# A minibinder at a helical surface of a Solibacillus isochorismatase

The target was an isochorismatase from Solibacillus, or possibly one domain of it. The site was mostly helical, with nonpolar side chains interspersed among polar and charged ones.

Target sequence: MTTQTDFTMEQLRELVAQYVTEPIDTIADEDYLLDVGIDSITMMTIVEELRQKGFALTFIQLADEPTIYGWHRLIKQSMADYGG

Starting minibinder, 93 residues: SARMIIPMFREFLVAAASMPQATVGSEEFESFYEHVGIDDPELEAMYEDIVRLIRRIRSMDPEDAKDLKEELAEKADAFADRAEAVLDAKNNQ

The predicted pose of the binder on its target:
């Protein structure tokens, strides 16, 4: 298990930018990512990238709130639980 | 929402057999229960059977897994159908 590190909103936006169909700077934190090219397969890929960085997230957690805001909140919660 | 999570999880389960990096196990099922808001022992048994099948398919040459992948799709559909029925029954109480 790798040591968890800080993962900023900017790092999350940079990761998401690889998969969306519009420029990331036009996508608001609360925009529904399924509307901009993030599908189930892409979410599976993203959750595994985050797990490899040490965040104990599940596909279901990302799918329940598929927004940049929601995903960053989940990441921060994962960091707090680990450090807690 | 709960209604969207069930079909997405069905897709996840089917795709996981061809994506060995995808994590399947108790964490994913616990997360499913929490976010859909249901609890059904039959779903747990169905999920355990699905996970065993996924792991078996992952260990095989893809050419040899065709029949098992069809079986996986059937089991994932049955899981989703059961989950929807349990959710419908809960929401109509």
């Amino acid at each position: 298990m790798t040591t968890q590190t800080d993962f900023t909103m900017e790092q999350l936006r940079e990761l998401v930018a690889q998969y969306v169909t519009e420029p990331i700077d036009t996508i608001a934190d609360e925009d529904y990512l399924l509307d901009v090219g993030i599908d189930s397969i892409t979410m599976m890929t993203i959750v595994e990238e985050l797990r490899q960085k040490g965040f104990a997230l599940t596909f279901i957690q990302l799918a329940d709130e598929p927004t940049i805001y929601g995903w960053h909140r989940l990441i921060k919660q994962s960091m707090a639980d680990y450090g807690g | 929402s709960a209604r969207m999570i069930i079909p997405m999880f069905r897709e996840f389960l089917v795709a996981a057999a061809s994506m060995p990096q995808a994590t399947v196990g108790s964490e994913e099922f616990e997360s499913f229960y929490e976010h859909v808001g249901i609890d059904d022992p039959e779903l747990e048994a169905m999920y355990e059977d699905i996970v065993r099948l996924i792991r078996r398919i992952r260990s095989m040459d893809p050419e040899d897994a065709k029949d098992l992948k069809e079986e996986l799709a059937e089991k994932a559909d049955a899981f989703a159908d059961r989950a929807e029925a349990v959710l419908d029954a809960k929401n109509n109480q």

All structures and binding effects described here are model predictions, and experiments might show otherwise.

The binder's first helix lay along target residues Ser40, Met44, Phe59, Ile60, Ala63 and Asp64. The following loop reached the target's Ile41, Met44, Glu48 and Arg51, and the second helix met its surface around Thr58 and Ile60. Each variant was made from the best design so far, called the reference, and compared with it.

## The two helices and their connecting loop

The first variant combined I5L in helix 1 with A22V in the loop, and came out far ahead in the prediction. Leu5 kept the isoleucine's contacts with target Ile60 and Asp64 and also reached Ala63. Val22 rested on target Met44, which alanine had only grazed, while binder Glu28 lost its contacts with target Thr58 and Phe59. Better nonpolar packing at either position could explain the gain. Both substitutions entered the reference.

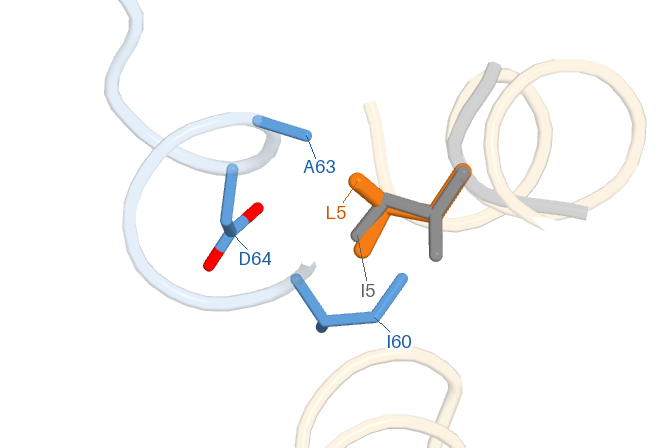
I5L beside target Ile60, Ala63 and Asp64, with the old side chain gray, the new one orange and target residues blue. The close-ups each come from a single predicted structure, whose polar contacts are dashed; only those that persist from model to model count as bonds in the text.

M8W with F12I, both in helix 1, was strongly disfavored by the calculation. Met8 had touched target Phe59 and Ala63; tryptophan kept Ala63 but exchanged Phe59 for Leu34, Ser40 and Met43. Ile12 retained the phenylalanine's target partners, Met44 and Phe59. The bulky indole or the β-branched isoleucine may have fitted poorly.

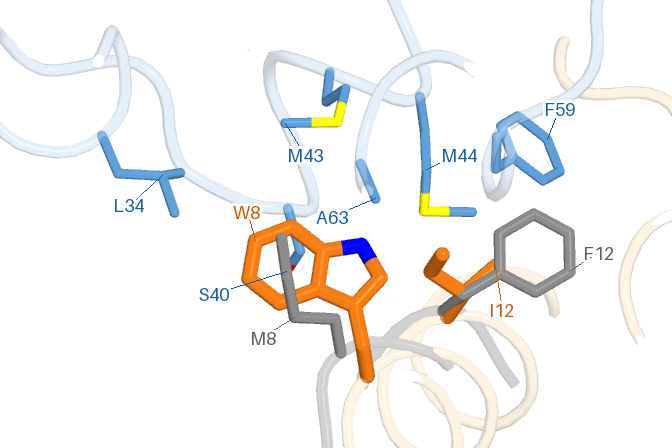
M8W and F12I with target Leu34, Ser40, Met43, Met44, Phe59 and Ala63.

The helix 2 variant S31L was expected to be a much weaker binder. Ser31 had sat against target Thr58 and hydrogen-bonded to it, whereas the variant could not be placed reliably on the target. Leucine has no hydroxyl and needs more room, either of which might explain the loss.

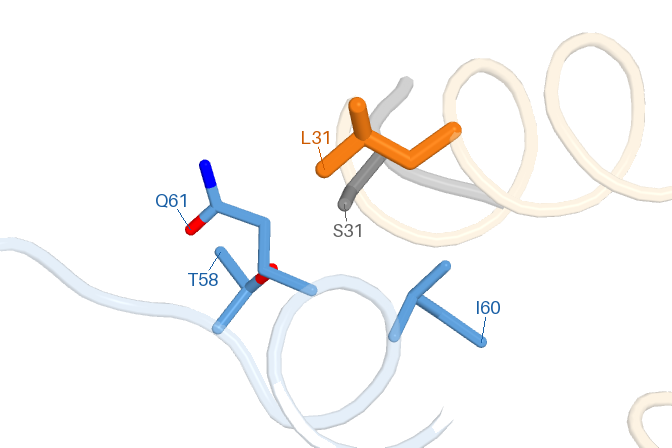
S31L near target Thr58, Ile60 and Gln61.

Pairing L5H with F12V left the design far behind in the prediction. The binder adopted a different pose, with His5 away from target Ile60, Ala63 and Asp64 and only brushing Met44 and Glu48. Val12 still met target Met44 and Phe59. A more polar residue at 5, a smaller one at 12, or both may have unseated helix 1.

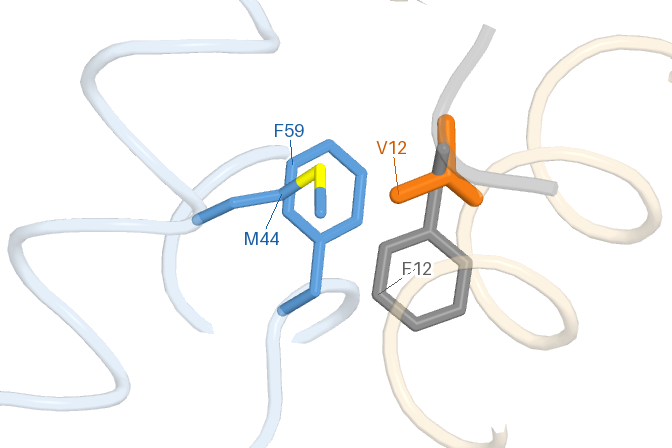
F12V with target Met44 and Phe59.

## Helix 1 and neighboring contacts

E11H with F12L was favored by the calculation and became the reference. Glu11 had hydrogen-bonded to target Ser40; histidine gave up that bond and lay against both Ser40 and Ile41. Leu12 kept target Met44 and Phe59, although binder Met19 and Val22 lost touch with Met44. This variant alone could not show which substitution helped.

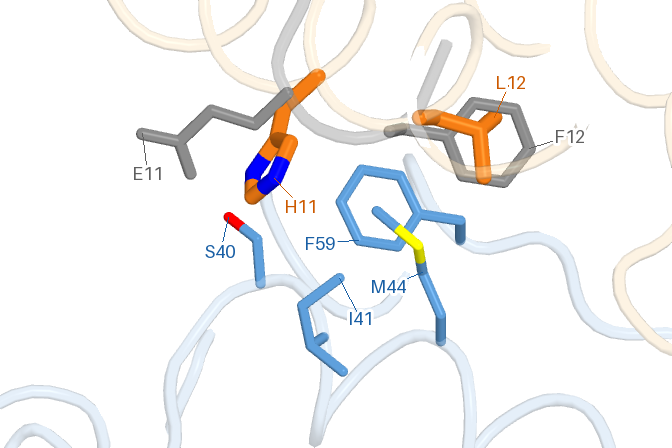
E11H and F12L beside target Ser40, Ile41, Met44 and Phe59.

A variant carrying L5V and, in helix 2, H35N came out far behind in the prediction. The shorter Val5 held target Ile60 and Asp64 but no longer reached Ala63. Asn35 preserved the histidine's contacts and added a hydrogen bond to target Asp64. Lost reach at position 5 was a plausible cause, although removing the ring at 35 could also have mattered.

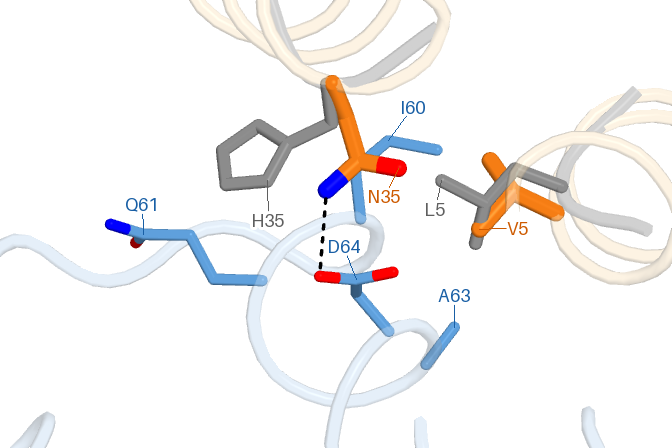
L5V and H35N with target Ile60, Gln61, Ala63 and Asp64.

L5R together with E27Y in helix 2 was expected to give a much weaker binder. Arg5 formed a salt bridge with target Asp64 but lost Ala63. Tyr27 leaned on target Thr58 in place of the glutamate's salt bridge to Arg51, and the backbone hydrogen bond between binder Thr23 and target Glu48 disappeared. The new ion pair apparently did not repay these losses.

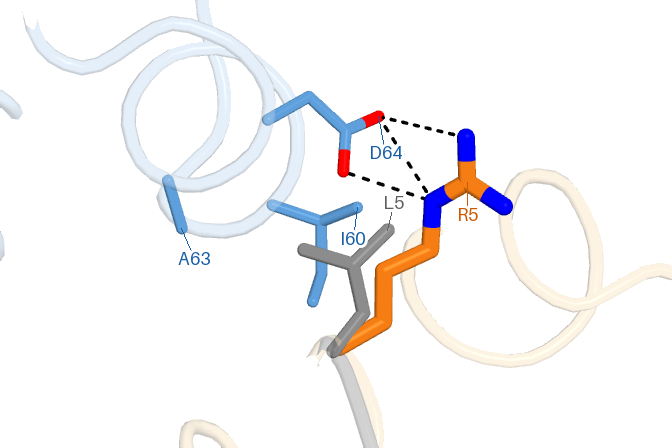
L5R beside target Ile60, Ala63 and Asp64.

F9L in helix 1 with Q21M in the loop was disfavored by the calculation. Leu9 still touched target Ile60, and Met21, like the glutamine, hardly reached target Glu48. Binder Val22 and Glu28 gained contacts, while Thr23 lost its backbone hydrogen bond with target Glu48. These mixed changes offered no clear explanation.

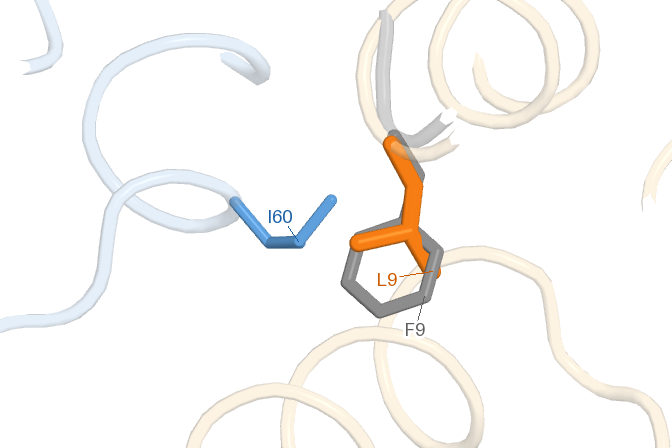
F9L next to target Ile60.

Made alone, the reversal H11E fell far behind the reference in the prediction. Glutamate recovered the hydrogen bond to target Ser40 but lost the ring's packing against Ser40 and Ile41, and the salt bridge from binder Glu27 to target Arg51 also went. Covering this patch seemed worth more than hydrogen-bonding to it, and His11 stayed.

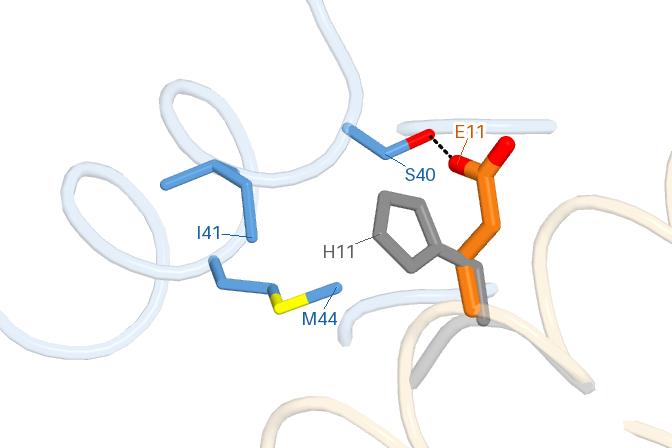
H11E with target Ser40, Ile41 and Met44.

The other reversal, L12F, came out ahead in the prediction and was carried forward. Both side chains touched target Met44 and Phe59, but with phenylalanine, binder Met19 and Val22 returned to Met44 and binder Ser31 met target Ile60. The ring probably filled this space in a way that also settled its neighbors. The earlier paired gain could therefore be traced to His11.

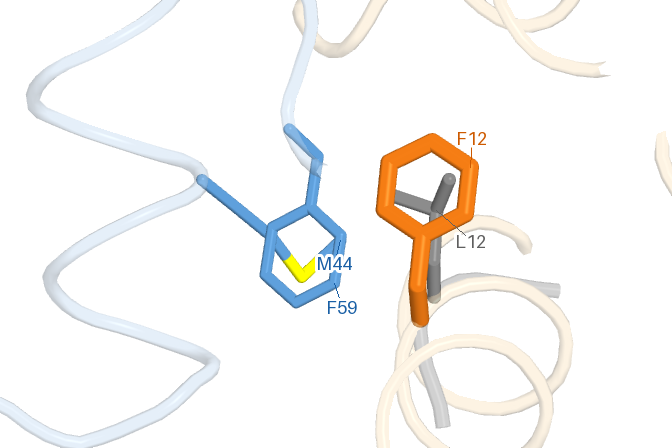
L12F beside target Met44 and Phe59.

## The nonpolar surface from Ile41 to Ala63 of the target

L5P with F32L in helix 2 was heavily disfavored by the calculation. Leu5 and Phe32 had both rested on target Ile60, and no dependable arrangement of the new complex emerged. Proline lacks a backbone amide hydrogen and may have distorted helix 1, but its effect could not be separated from the loss of the aromatic ring.

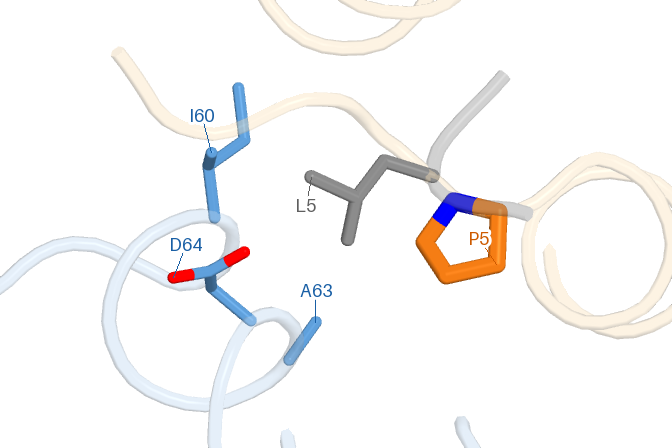
L5P near target Ile60, Ala63 and Asp64.

With M8V, the design was expected to be a weaker binder. Methionine had spanned target Phe59 and Ala63, whereas valine reached only Phe59, and binder Ser31 lost contact with target Ile60. A long, flexible side chain seemed better suited to bridging this gap than a short, branched one.

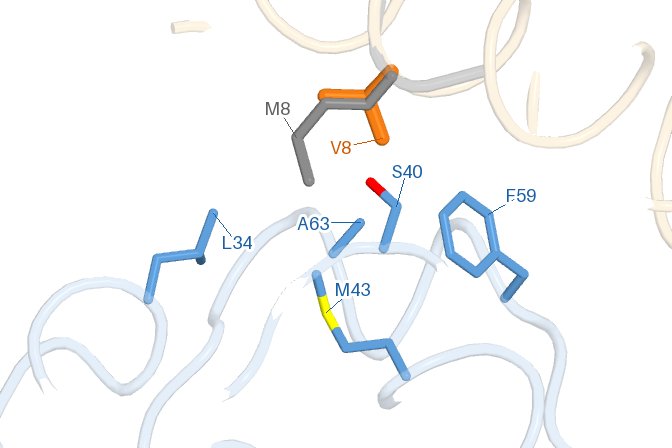
M8V with target Leu34, Ser40, Met43, Phe59 and Ala63.

F12W came out behind in the prediction. Tryptophan met the same target residues, Met44 and Phe59, but binder Thr23 lost its hydrogen bond to target Arg51. The larger ring may have nudged the loop. Since leucine had also trailed phenylalanine, the position appeared to reward a particular size and shape.

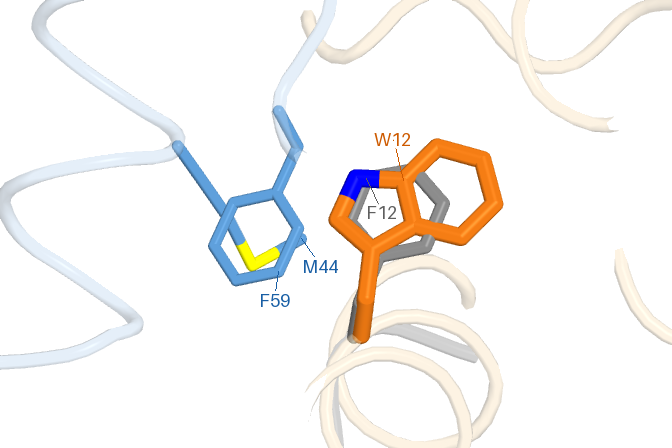
F12W beside target Met44 and Phe59.

The loop substitutions M19F and Q21G together gave what was expected to be a much weaker binder. Met19 had covered target Ile41 and Met44, but phenylalanine kept only Ile41. Position 21 remained at the fringe of target Glu48. Reduced coverage of Met44, extra loop flexibility from glycine, or both could have been responsible.

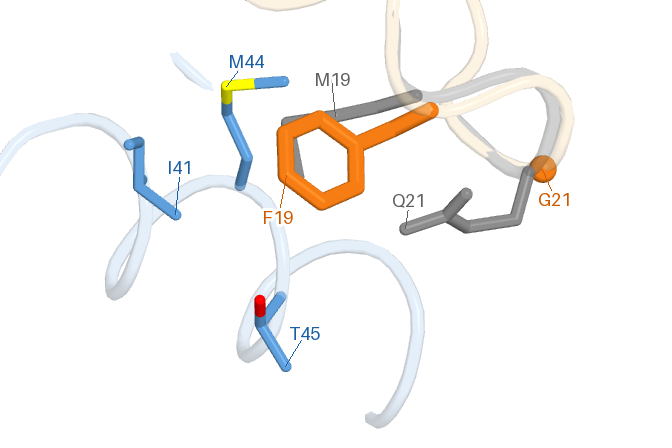
M19F and Q21G near target Ile41, Met44 and Thr45.

V22L in the loop with E28Y in helix 2 was strongly disfavored by the calculation. Leu22 stayed on target Met44, and Tyr28 lay against target Thr58 and Phe59, where glutamate had made little contact. However, binder Leu5 left target Ile60, binder Met19 left Met44, and binder Thr23 lost its hydrogen bond to target Arg51. The added bulk seemed to make new contacts at the expense of established ones.

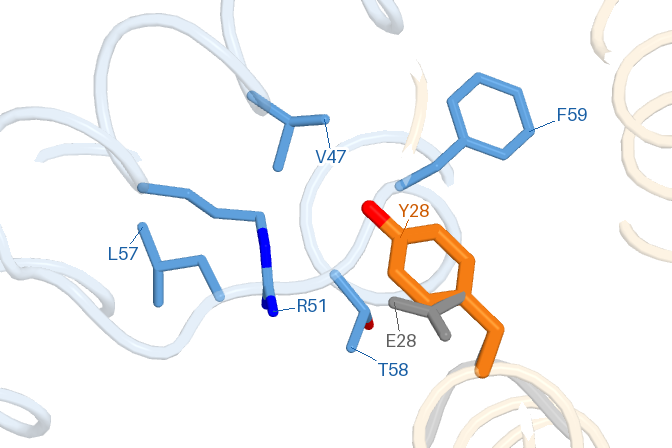
E28Y with target Val47, Arg51, Leu57, Thr58 and Phe59.

L5F came out far behind in the prediction. Leucine had fitted against target Ile60, Ala63 and Asp64, while the phenylalanine variant's placement was too uncertain to assign contacts. Because both residues are nonpolar, the ring's size or rigidity was the likelier difficulty.

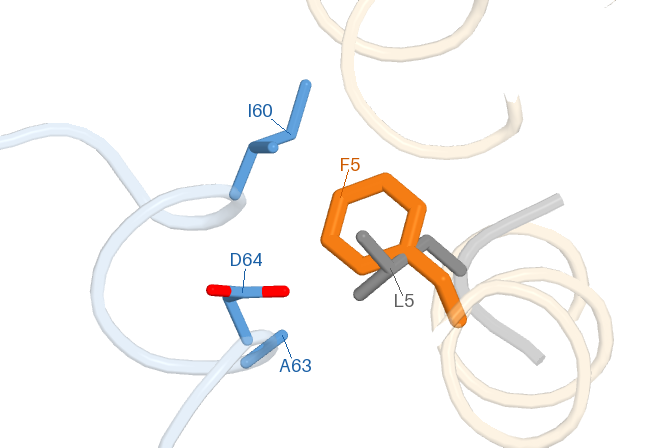
L5F near target Ile60, Ala63 and Asp64.

## The interface as a whole

The best design overall was the reference established by L12F, which differed from the start by I5L, E11H and A22V. It was expected to be a much stronger binder than the starting design, and its interface was predicted with confidence.

Final sequence: SARMLIPMFRHFLVAAASMPQVTVGSEEFESFYEHVGIDDPELEAMYEDIVRLIRRIRSMDPEDAKDLKEELAEKADAFADRAEAVLDAKNNQ

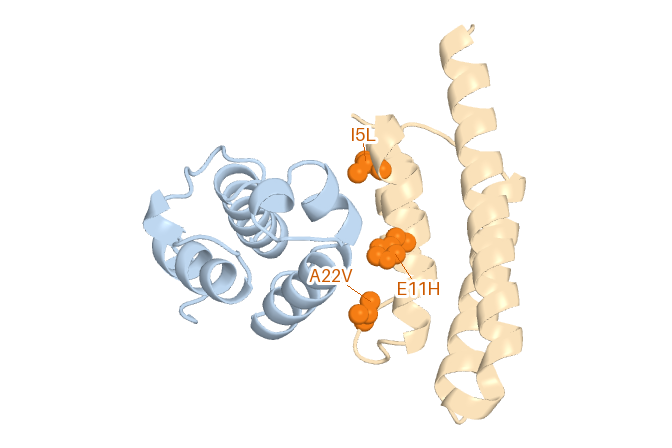
The final complex, with the target pale blue, the binder pale orange and side chains that differ from the start as orange spheres.

The predictions favored a closely fitted, largely nonpolar face on binder helix 1. It comprised leucine at 5 reaching target Ile60 and Ala63, flexible methionine at 8 spanning Phe59 and Ala63, histidine at 11 covering Ser40 and Ile41, and phenylalanine at 12 against Met44 and Phe59.

In the favored loop, binder Met19 and Val22 covered target Met44, while binder Thr23 hydrogen-bonded to target Glu48 and Arg51. Small, polar Ser31 on helix 2 suited target Thr58, and binder Phe9, Phe32 and His35 gathered around target Ile60, although those three rings were never varied alone.

Single substitutions in the calculation argued against extra bulk at binder positions 5, 12 and 31, smaller side chains at 8 and 12, and glutamate at 11. Paired ones cautioned, less directly, against polar residues, valine or proline at 5. Overall, the predictions favored side chains sized to the target's nonpolar surface, and did not reward a new hydrogen bond or salt bridge that came with a loss of that packing.